# Tuning a helical minibinder against a DUF2383 protein

The target is a DUF2383 domain-containing protein from a Gammaproteobacteria bacterium. Its site is mostly helical, with a stretch of aromatic and small nonpolar residues bordered by charged side chains.

Target sequence: MDTDMNWQEITDKLLKREWSAVETYQQVLHKAREELARNAEFQELATILSDHQQAASQLEARMQQPERRADGCFGGWGTWSKVVMGAASIFGDRVVLRALKAGEESGSKRYQEVLEATTAMPAELKPLFLDQLAKQQAHIRALDGLISRRLDLPIEPGT

The starting binder, 90 residues long: SKTPEERAELIKERAKIIKKANKLEDDIIDREARKILKFIDDFVDSGGGGDAREKAIEKLDKMFPSFEDIVEALIRFMDSLYEALNKLIN

The two are predicted to dock like this:
């Protein structure tokens, strides 16, 4: 009886979050590339971007008619990259890392709640959602590590 | 005890309700993100520095978890709505 939870709609919402994450990490890394291209911290963020790109690709492959927008406005998440980039421009790396972590925590909670849903899940989605939950939890740990190291680094000149 | 025609109409009404709820969810997420963006823009407009900057960082650190709490509440609401609507059709 029950595909009534509309697993296509759930997948579409997850896809829109992943597209927003991809845009956000792309913008953060683009800004940092000229200054930190060989930095281990840059490589950690690039790995996280790659994970979100892979997640978006895998979710999109499971959509019958994936929705796309030319400008990167992705449902309710279209403003998030502006929040992160605004924080980066004004408050620096520490606040940016916390904003990125908040996004990962929100995404982790969404994957966790989807996996806990009582409606029968299509068999092909469960391994994907488990993998994405594990990856987002790893992203949270990586971002925590970056935040901790930033607390010990010199503050930008001109503060 | 429901006829096929009655069930089809209920499924159609469920789709309308879910569509409205999805739009409301999107609007709330965007609105709450824009509150954070407005706070950032207002700090820039104030020309803040020194102590004002550190206080702004502290407030942003509280605003991000608050945004997460709202998103989590929306997820729980949407899950409850789906479950209630499916029970009415069955």
């Amino acid at each position: 009886m029950d595909t009534d939870m509309n697993w296509q709609e759930i997948t579409d919402k997850l896809l829109k979050r992943e597209w927003s994450a991809v845009e956000t990490y792309q913008q953060v890394l683009h800004k940092a590339r000229e200054e930190l291209a060989r930095n281990a911290e840059f490589q950690e963020l690039a790995t996280i971007l790659s994970d979100h790109q892979q997640a978006a690709s895998q979710l999109e492959a499971r959509m019958q008619q994936p929705e796309r927008r030319a400008d990167g406005c992705f449902g309710g998440w279209g403003t998030w990259s502006k929040v992160v980039m605004g924080a980066a421009s004004i408050f620096g790396d520490r606040v940016v890392l916390r904003a990125l972590k908040a996004g990962e925590e929100s995404g982790s909670k969404r994957y966790q709640e989807v996996l806990e849903a009582t409606t029968a899940m299509p068999a092909e989605l469960k391994p994907l959602f488990l993998d994405q939950l594990a990856k987002q939890q790893a992203h949270i740990r990586a971002l925590d590590g970056l935040i901790s190291r930033r607390l010990d680094l010199p503050i930008e000149p001109g503060t | 005890s429901k006829t096929p025609e009655e069930r089809a109409e209920l499924i159609k009404e469920r789709a309308k309700i879910i569509k409205k709820a999805n739009k409301l969810e999107d609007d709330i997420i965007d609105r709450e993100a824009r509150k954070i963006l407005k706070f950032i823009d207002d700090f820039v407009d104030s020309g803040g520095g020194g102590d004002a900057r550190e206080k702004a960082i502290e407030k942003l650190d509280k605003m991000f978890p608050s945004f997460e709490d709202i998103v989590e509440a929306l997820i729980r609401f949407m899950d409850s709505l789906y479950e209630a609507l499916n029970k009415l059709i069955n």

The binder lays two helices across the target's Trp77, Trp80, Val83, Ile90 and Phe91, while its acidic residues pair with the target's Lys13, Arg98, Lys109 and Arg110. However believable they seem, all structures and binding effects here are computed, not measured.

## 1. What does p.Phe43Arg do in the first helix?

Predicted affinity decreases sharply. The binder's Phe43 rests against the target's Ile90 and Phe91, whereas the arginine variant cannot be placed reliably. A charged group is probably a poor substitute for a ring on this greasy patch. The starting design stays.

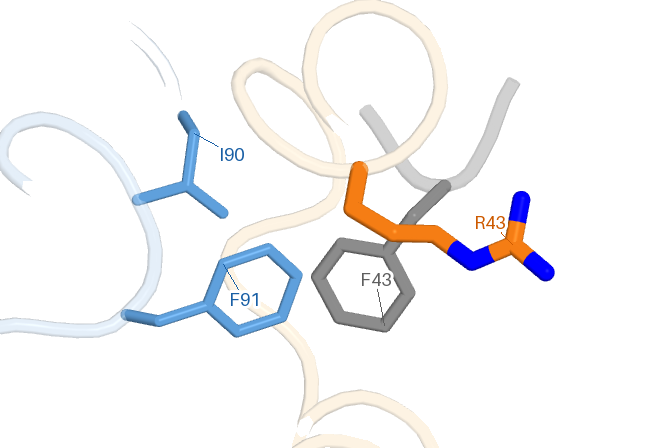
The p.Phe43Arg variant is overlaid on the earlier pose, with the old side chain gray, the new one orange, and target Ile90 and Phe91 blue. In every panel, a dashed line is a polar contact in that particular model; a bond that most other predictions lack is treated as absent in the text.

## 2. How does p.Leu60Phe fare in the second helix?

Computed binding hardly moves. The binder's Leu60 touches target Phe91, and phenylalanine also reaches Val83, Ala87 and Val95. However, binder Ile40 loses Phe91 and binder Phe64 loses Val83, so the ring may simply take over its neighbors' packing. Leucine is retained.

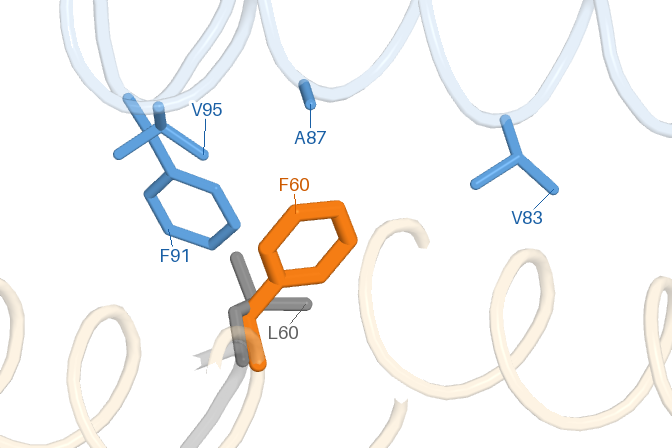
The p.Leu60Phe mutation is shown with target Val83, Ala87, Phe91 and Val95.

## 3. What follows from p.Leu37Arg with p.Leu60Glu?

The pair is expected to hurt binding and is dropped. Originally, Leu37 lies against target Lys82 and Val83, and Leu60 against Phe91. The mutated binder sits differently, with Arg37 on Ile90 and Phe91 and Glu60 only grazing Val95. Two new charges plausibly disrupt a nonpolar face, though neither can be blamed alone.

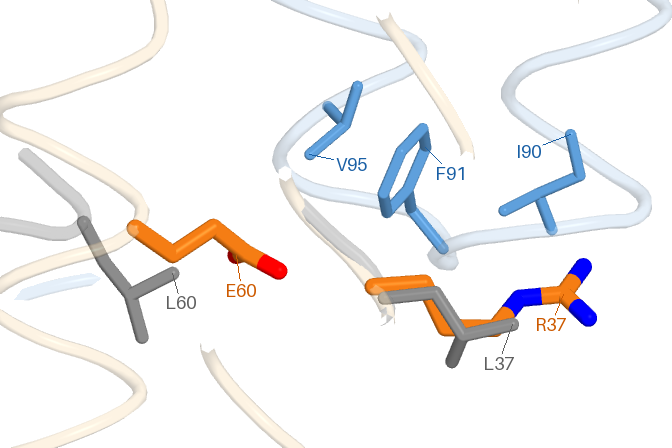
The p.Leu37Arg and p.Leu60Glu mutations appear with target Ile90, Phe91 and Val95, the old binder overlaid on the new pose.

## 4. What is the effect of p.Phe64Lys?

Computed binding goes down steeply. The binder's Phe64 nestles among target Trp80, Val83, Ala99 and Ala102, and with lysine no dependable arrangement emerges. The likely cost is trading a broad nonpolar ring for a charge that prefers water. Phe64 stays.

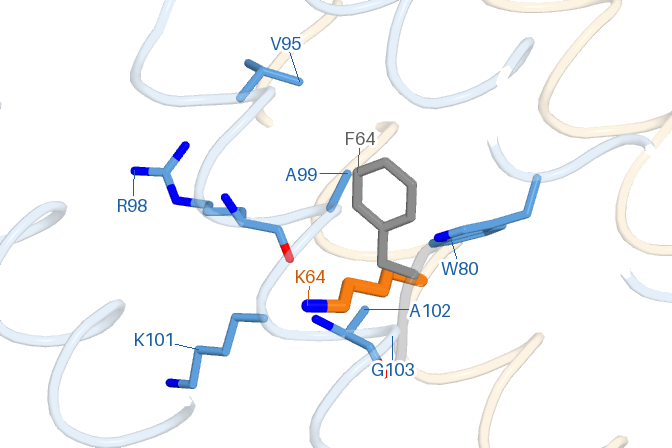
The p.Phe64Lys variant is overlaid on the earlier pose, near target Trp80, Ala99 and Ala102.

## 5. How do p.Ile57Glu and p.Asn86Asp act together?

Predicted affinity increases. Glu57 lies against target Phe91 and Val95, as isoleucine does, while binder residue 86 shifts from brushing target Asp2 to brushing Thr3 and Thr119. Elsewhere, binder Glu25 gains a salt bridge to Arg110, and binder Ala33 and Ile36 reach Trp80, although some other packing is lost. The contacts single out neither mutation, and both enter the best design so far.

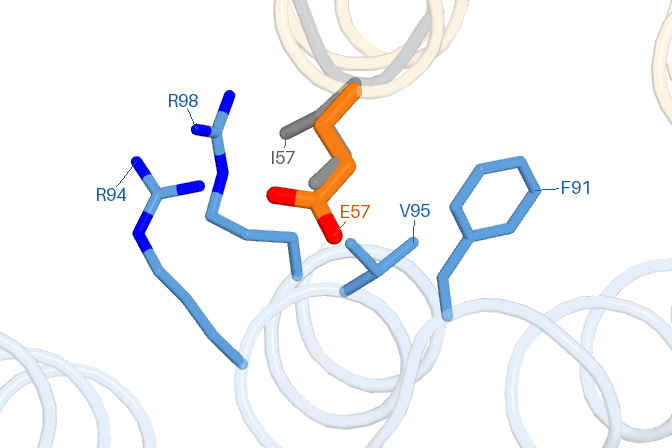
The p.Ile57Glu mutation is shown with target Phe91, Arg94, Val95 and Arg98.

## 6. What happens with p.Phe43Met and p.Glu57Phe?

Predicted affinity decreases greatly, and the pair is discarded. Binder residues 43 and 57 both touch target Phe91 beforehand, but the variant has no trustworthy placement. Losing the Phe43 ring would fit step 1, yet added bulk at position 57 could also be responsible.

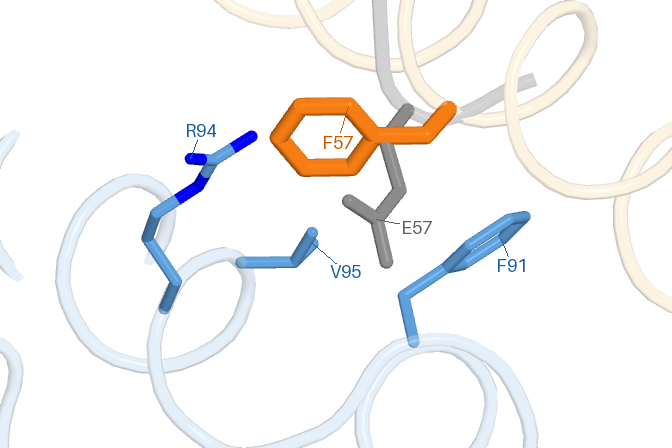
The p.Glu57Phe mutation appears beside target Phe91, Arg94 and Val95.

## 7. What does p.Ile75Asp change?

Computed binding goes up. In the second helix, Ile75 sits against the target's charged Lys109, Arg110 and Glu113. Aspartate forms salt bridges with target Arg17 and Arg110, despite the like charge of Glu113 nearby. A polar side chain seems to suit these surroundings better than a hydrocarbon. Asp75 is carried forward.

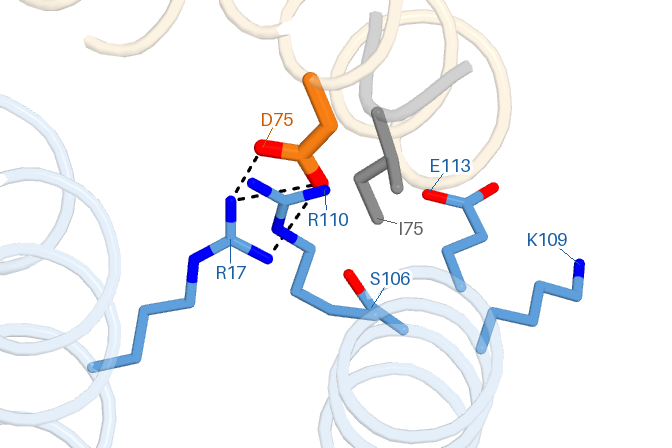
The p.Ile75Asp mutation is shown among target Arg17, Lys109, Arg110 and Glu113.

## 8. Where does p.Ala33Phe lead?

Predicted affinity stays about level. Ala33, in the first helix, touches target Thr79, and phenylalanine extends to Gly76, Trp77, Trp80 and Val83 as well. Meanwhile, binder Glu68 exchanges its salt bridge to Lys109 for a hydrogen bond to Ser106. The wider contact brings no evident net benefit, so alanine remains.

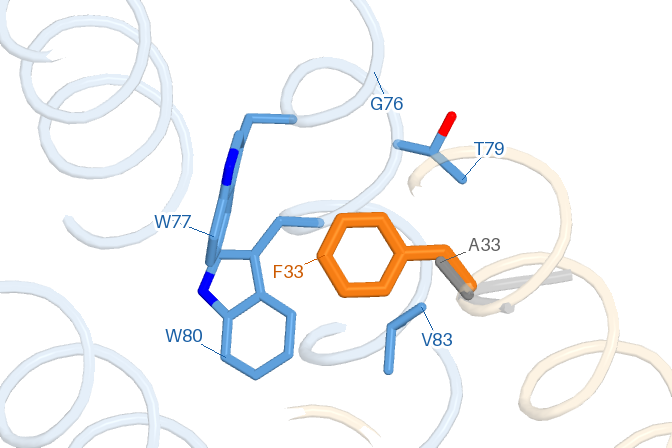
The p.Ala33Phe mutation appears with target Gly76, Trp77, Thr79, Trp80 and Val83.

## 9. What comes of p.Asp51Glu?

Computed binding is essentially unchanged. Neither acid makes lasting contact with the target from this spot in the second helix, so a longer side chain with the same charge presumably matters little. Asp51 stays.

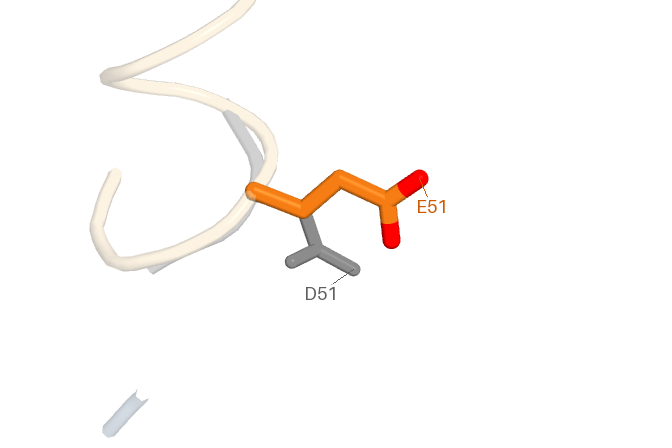
The p.Asp51Glu mutation is shown with no target residue close enough to draw.

## 10. How does the binder respond to p.Phe64Ile and p.Asp79His?

Together they are expected to hurt binding. Ile64 keeps phenylalanine's contacts with target Trp80 and Ala99 and adds Arg98, but offers no aromatic face. His79 leans on target Glu113 and gives up aspartate's salt bridge to Arg110. Either loss could explain the result, and neither mutation is kept.

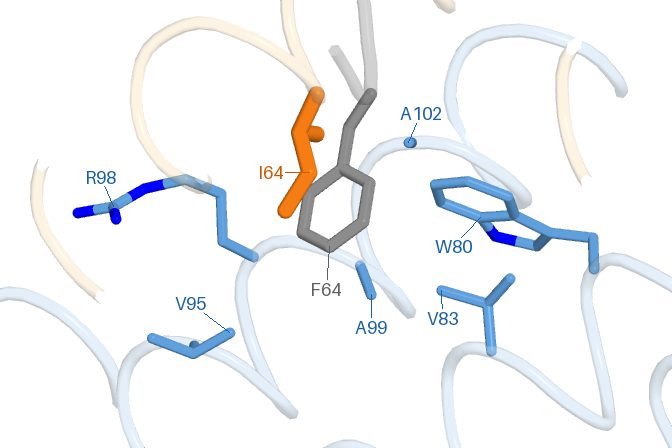
The p.Phe64Ile mutation is drawn with target Trp80, Arg98 and Ala99 among its neighbors.

## 11. What does p.Val44Lys do?

The mutation is expected neither to help nor to hurt. Like valine, Lys44 touches target Ile90 from the first helix. Its carbon chain may supply the packing while its charged tip stays in water. Valine is retained.

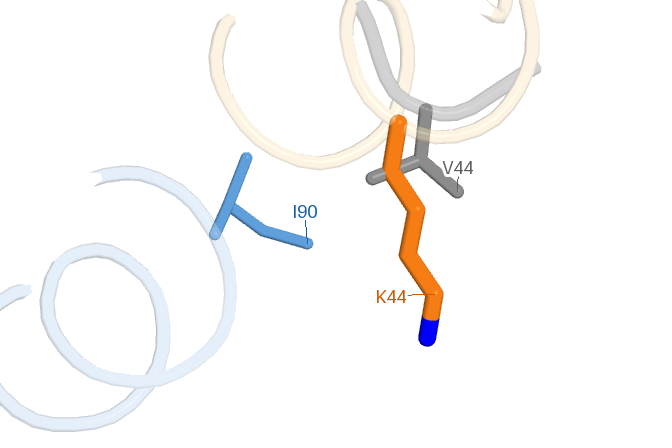
The p.Val44Lys mutation appears beside target Ile90.

## 12. How does p.Glu68Phe turn out?

Predicted affinity increases. The binder's Glu68 touches target Ala102 and pairs with Lys109, but lies near the like-charged Glu105. Phenylalanine spreads across Trp77, Trp80, Ala102, Gly103 and Ser106, where the small residues probably leave room for a ring to meet the tryptophans. Binder Glu72 takes up the Lys109 salt bridge and hydrogen-bonds to Ser106. Phe68 joins the best design so far.

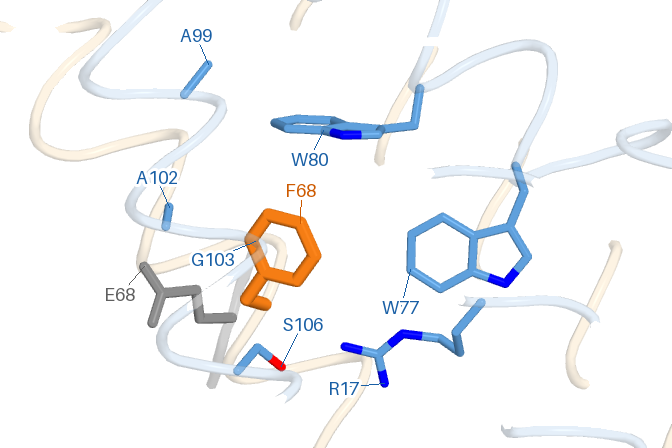
The p.Glu68Phe mutation is shown with target Trp77, Trp80, Ala102, Gly103 and Ser106.

## 13. What is the result of p.Glu57Ala?

Computed binding holds roughly steady. Alanine keeps the contact with target Phe91 but loses Val95, while binder Asn22 and Arg34 gain hydrogen bonds to target Glu9 and Thr79, respectively. The charge at position 57 therefore looks dispensable, though Glu57 stays.

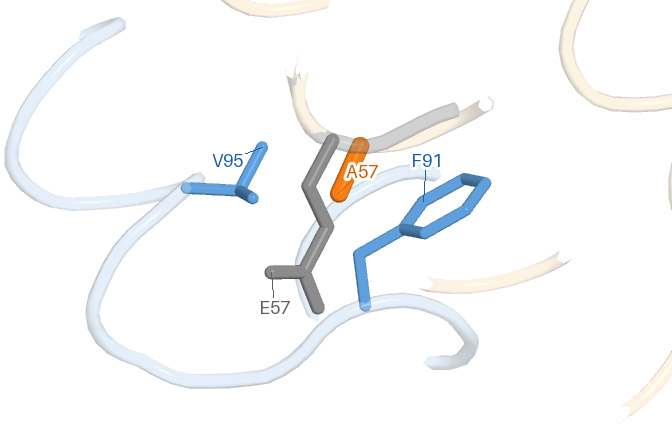
The p.Glu57Ala mutation appears with target Phe91 and Val95.

## 14. What do p.Arg7Glu and p.Ile29Gln bring?

Predicted affinity is much the same. Binder residue 7 loses its salt bridge to target Asp2, and Gln29 only skims Gly76 and Trp77, against which isoleucine rests. The backbone of binder Tyr82 gains a hydrogen bond to target Asn6. The lost contacts may be minor or compensated, and the pair is not adopted.

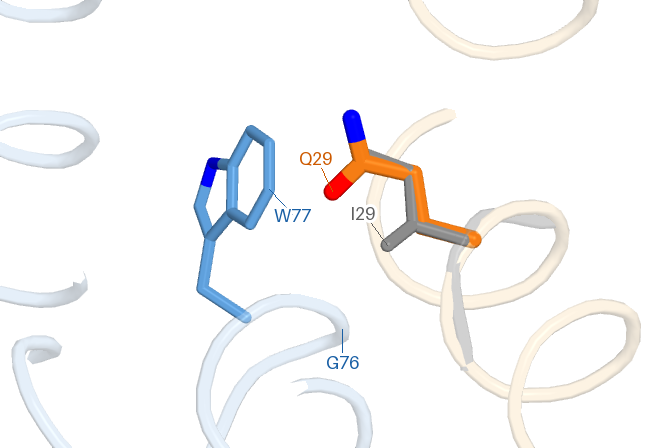
The p.Ile29Gln mutation is shown beside target Gly76 and Trp77.

## 15. How does p.Ala56Leu affect the interface?

Computed binding goes down. Both side chains touch target Phe91 from the second helix, but with leucine present, binder Ile40 loses Ile90 and Phe91. The extra bulk may disturb the close fit around Phe91, which new hydrogen bonds elsewhere apparently cannot offset. Ala56 is kept.

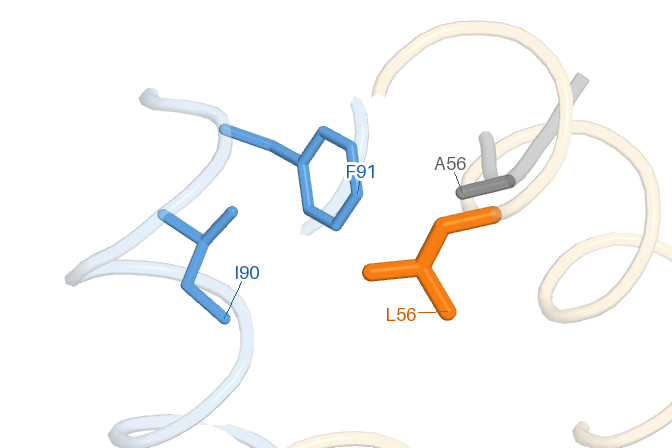
The p.Ala56Leu mutation appears with target Ile90 and Phe91.

## 16. What happens when p.Asp61Glu accompanies p.Phe68Lys?

Predicted affinity decreases. Glu61 preserves the salt bridge to target Arg98 and adds one to Arg94. Lys68 lies along target Glu105 and Ser106, without the ring's contacts to Trp77 and Trp80. Given step 12, lost aromatic packing is the likelier cause, although this step cannot separate the mutations. Both are dropped.

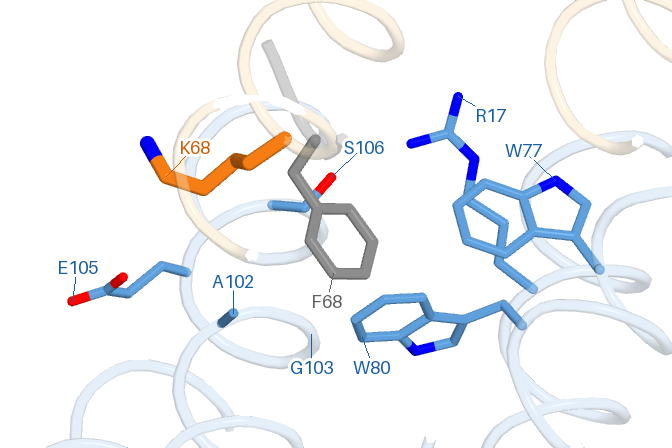
The p.Phe68Lys mutation is shown with target Trp77, Trp80, Glu105 and Ser106.

## 17. What follows from p.Leu60Met with p.Asp75Gln?

Computed binding shows little change. Met60 keeps target Phe91 but loses Val95, and Gln75 still lies against target Arg110 without the salt bridge to Arg17. Unless the mutations offset each other, polarity may matter more than charge at position 75. Neither is carried forward.

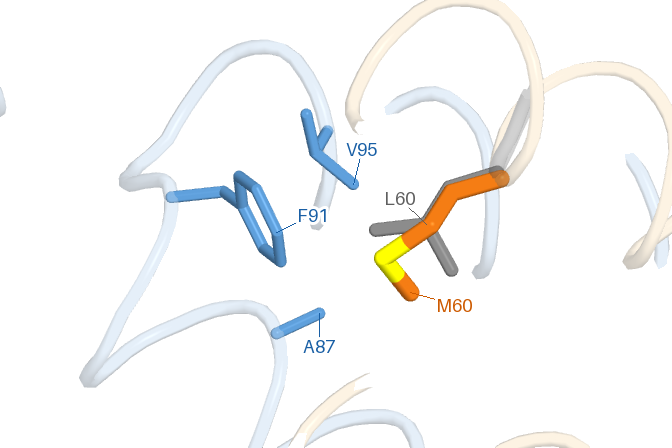
The p.Leu60Met mutation appears with target Ala87, Phe91 and Val95.

## What this target wants from a binder

The best design overall comes from step 12 and carries p.Ile57Glu, p.Glu68Phe, p.Ile75Asp and p.Asn86Asp. Its predicted affinity is far above that of the starting design, and its interface is modelled with confidence.

Final sequence: SKTPEERAELIKERAKIIKKANKLEDDIIDREARKILKFIDDFVDSGGGGDAREKAEEKLDKMFPSFFDIVEALDRFMDSLYEALDKLIN

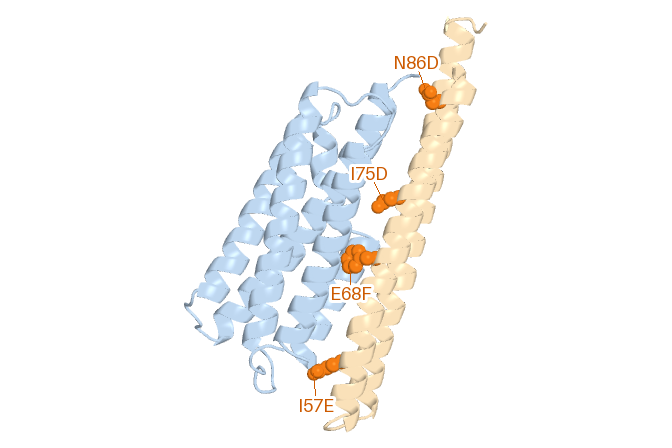
The whole final complex shows the target in pale blue and the binder in pale orange, with side chains that differ from the start as orange spheres.

The predictions favor aromatic side chains on the target's nonpolar surface: binder Phe43 against Ile90 and Phe91, Phe64 against Trp80 and Ala99, and Phe68 against Trp77 and Trp80. Around target Phe91, they favor a small residue at binder position 56 and a nonpolar one at 60, while position 57 accepts glutamate or alanine.

At the charged border, they favor a polar residue at binder position 75, facing target Arg17 and Arg110. Binder Asp61, Glu72 and Asp79 also pair with target Arg98, Lys109 and Arg110, respectively, though no step isolates their value. Binder positions 33, 44 and 51 tolerate the replacements tried, without predicted gain.

The predictions argue against a positive charge at binder position 43 or 64, and probably at 68, against charging 37 and 60 together, and against extra bulk at 56. Touching more of the target is not enough: they favor side chains that match the local chemistry and leave their neighbors' packing intact.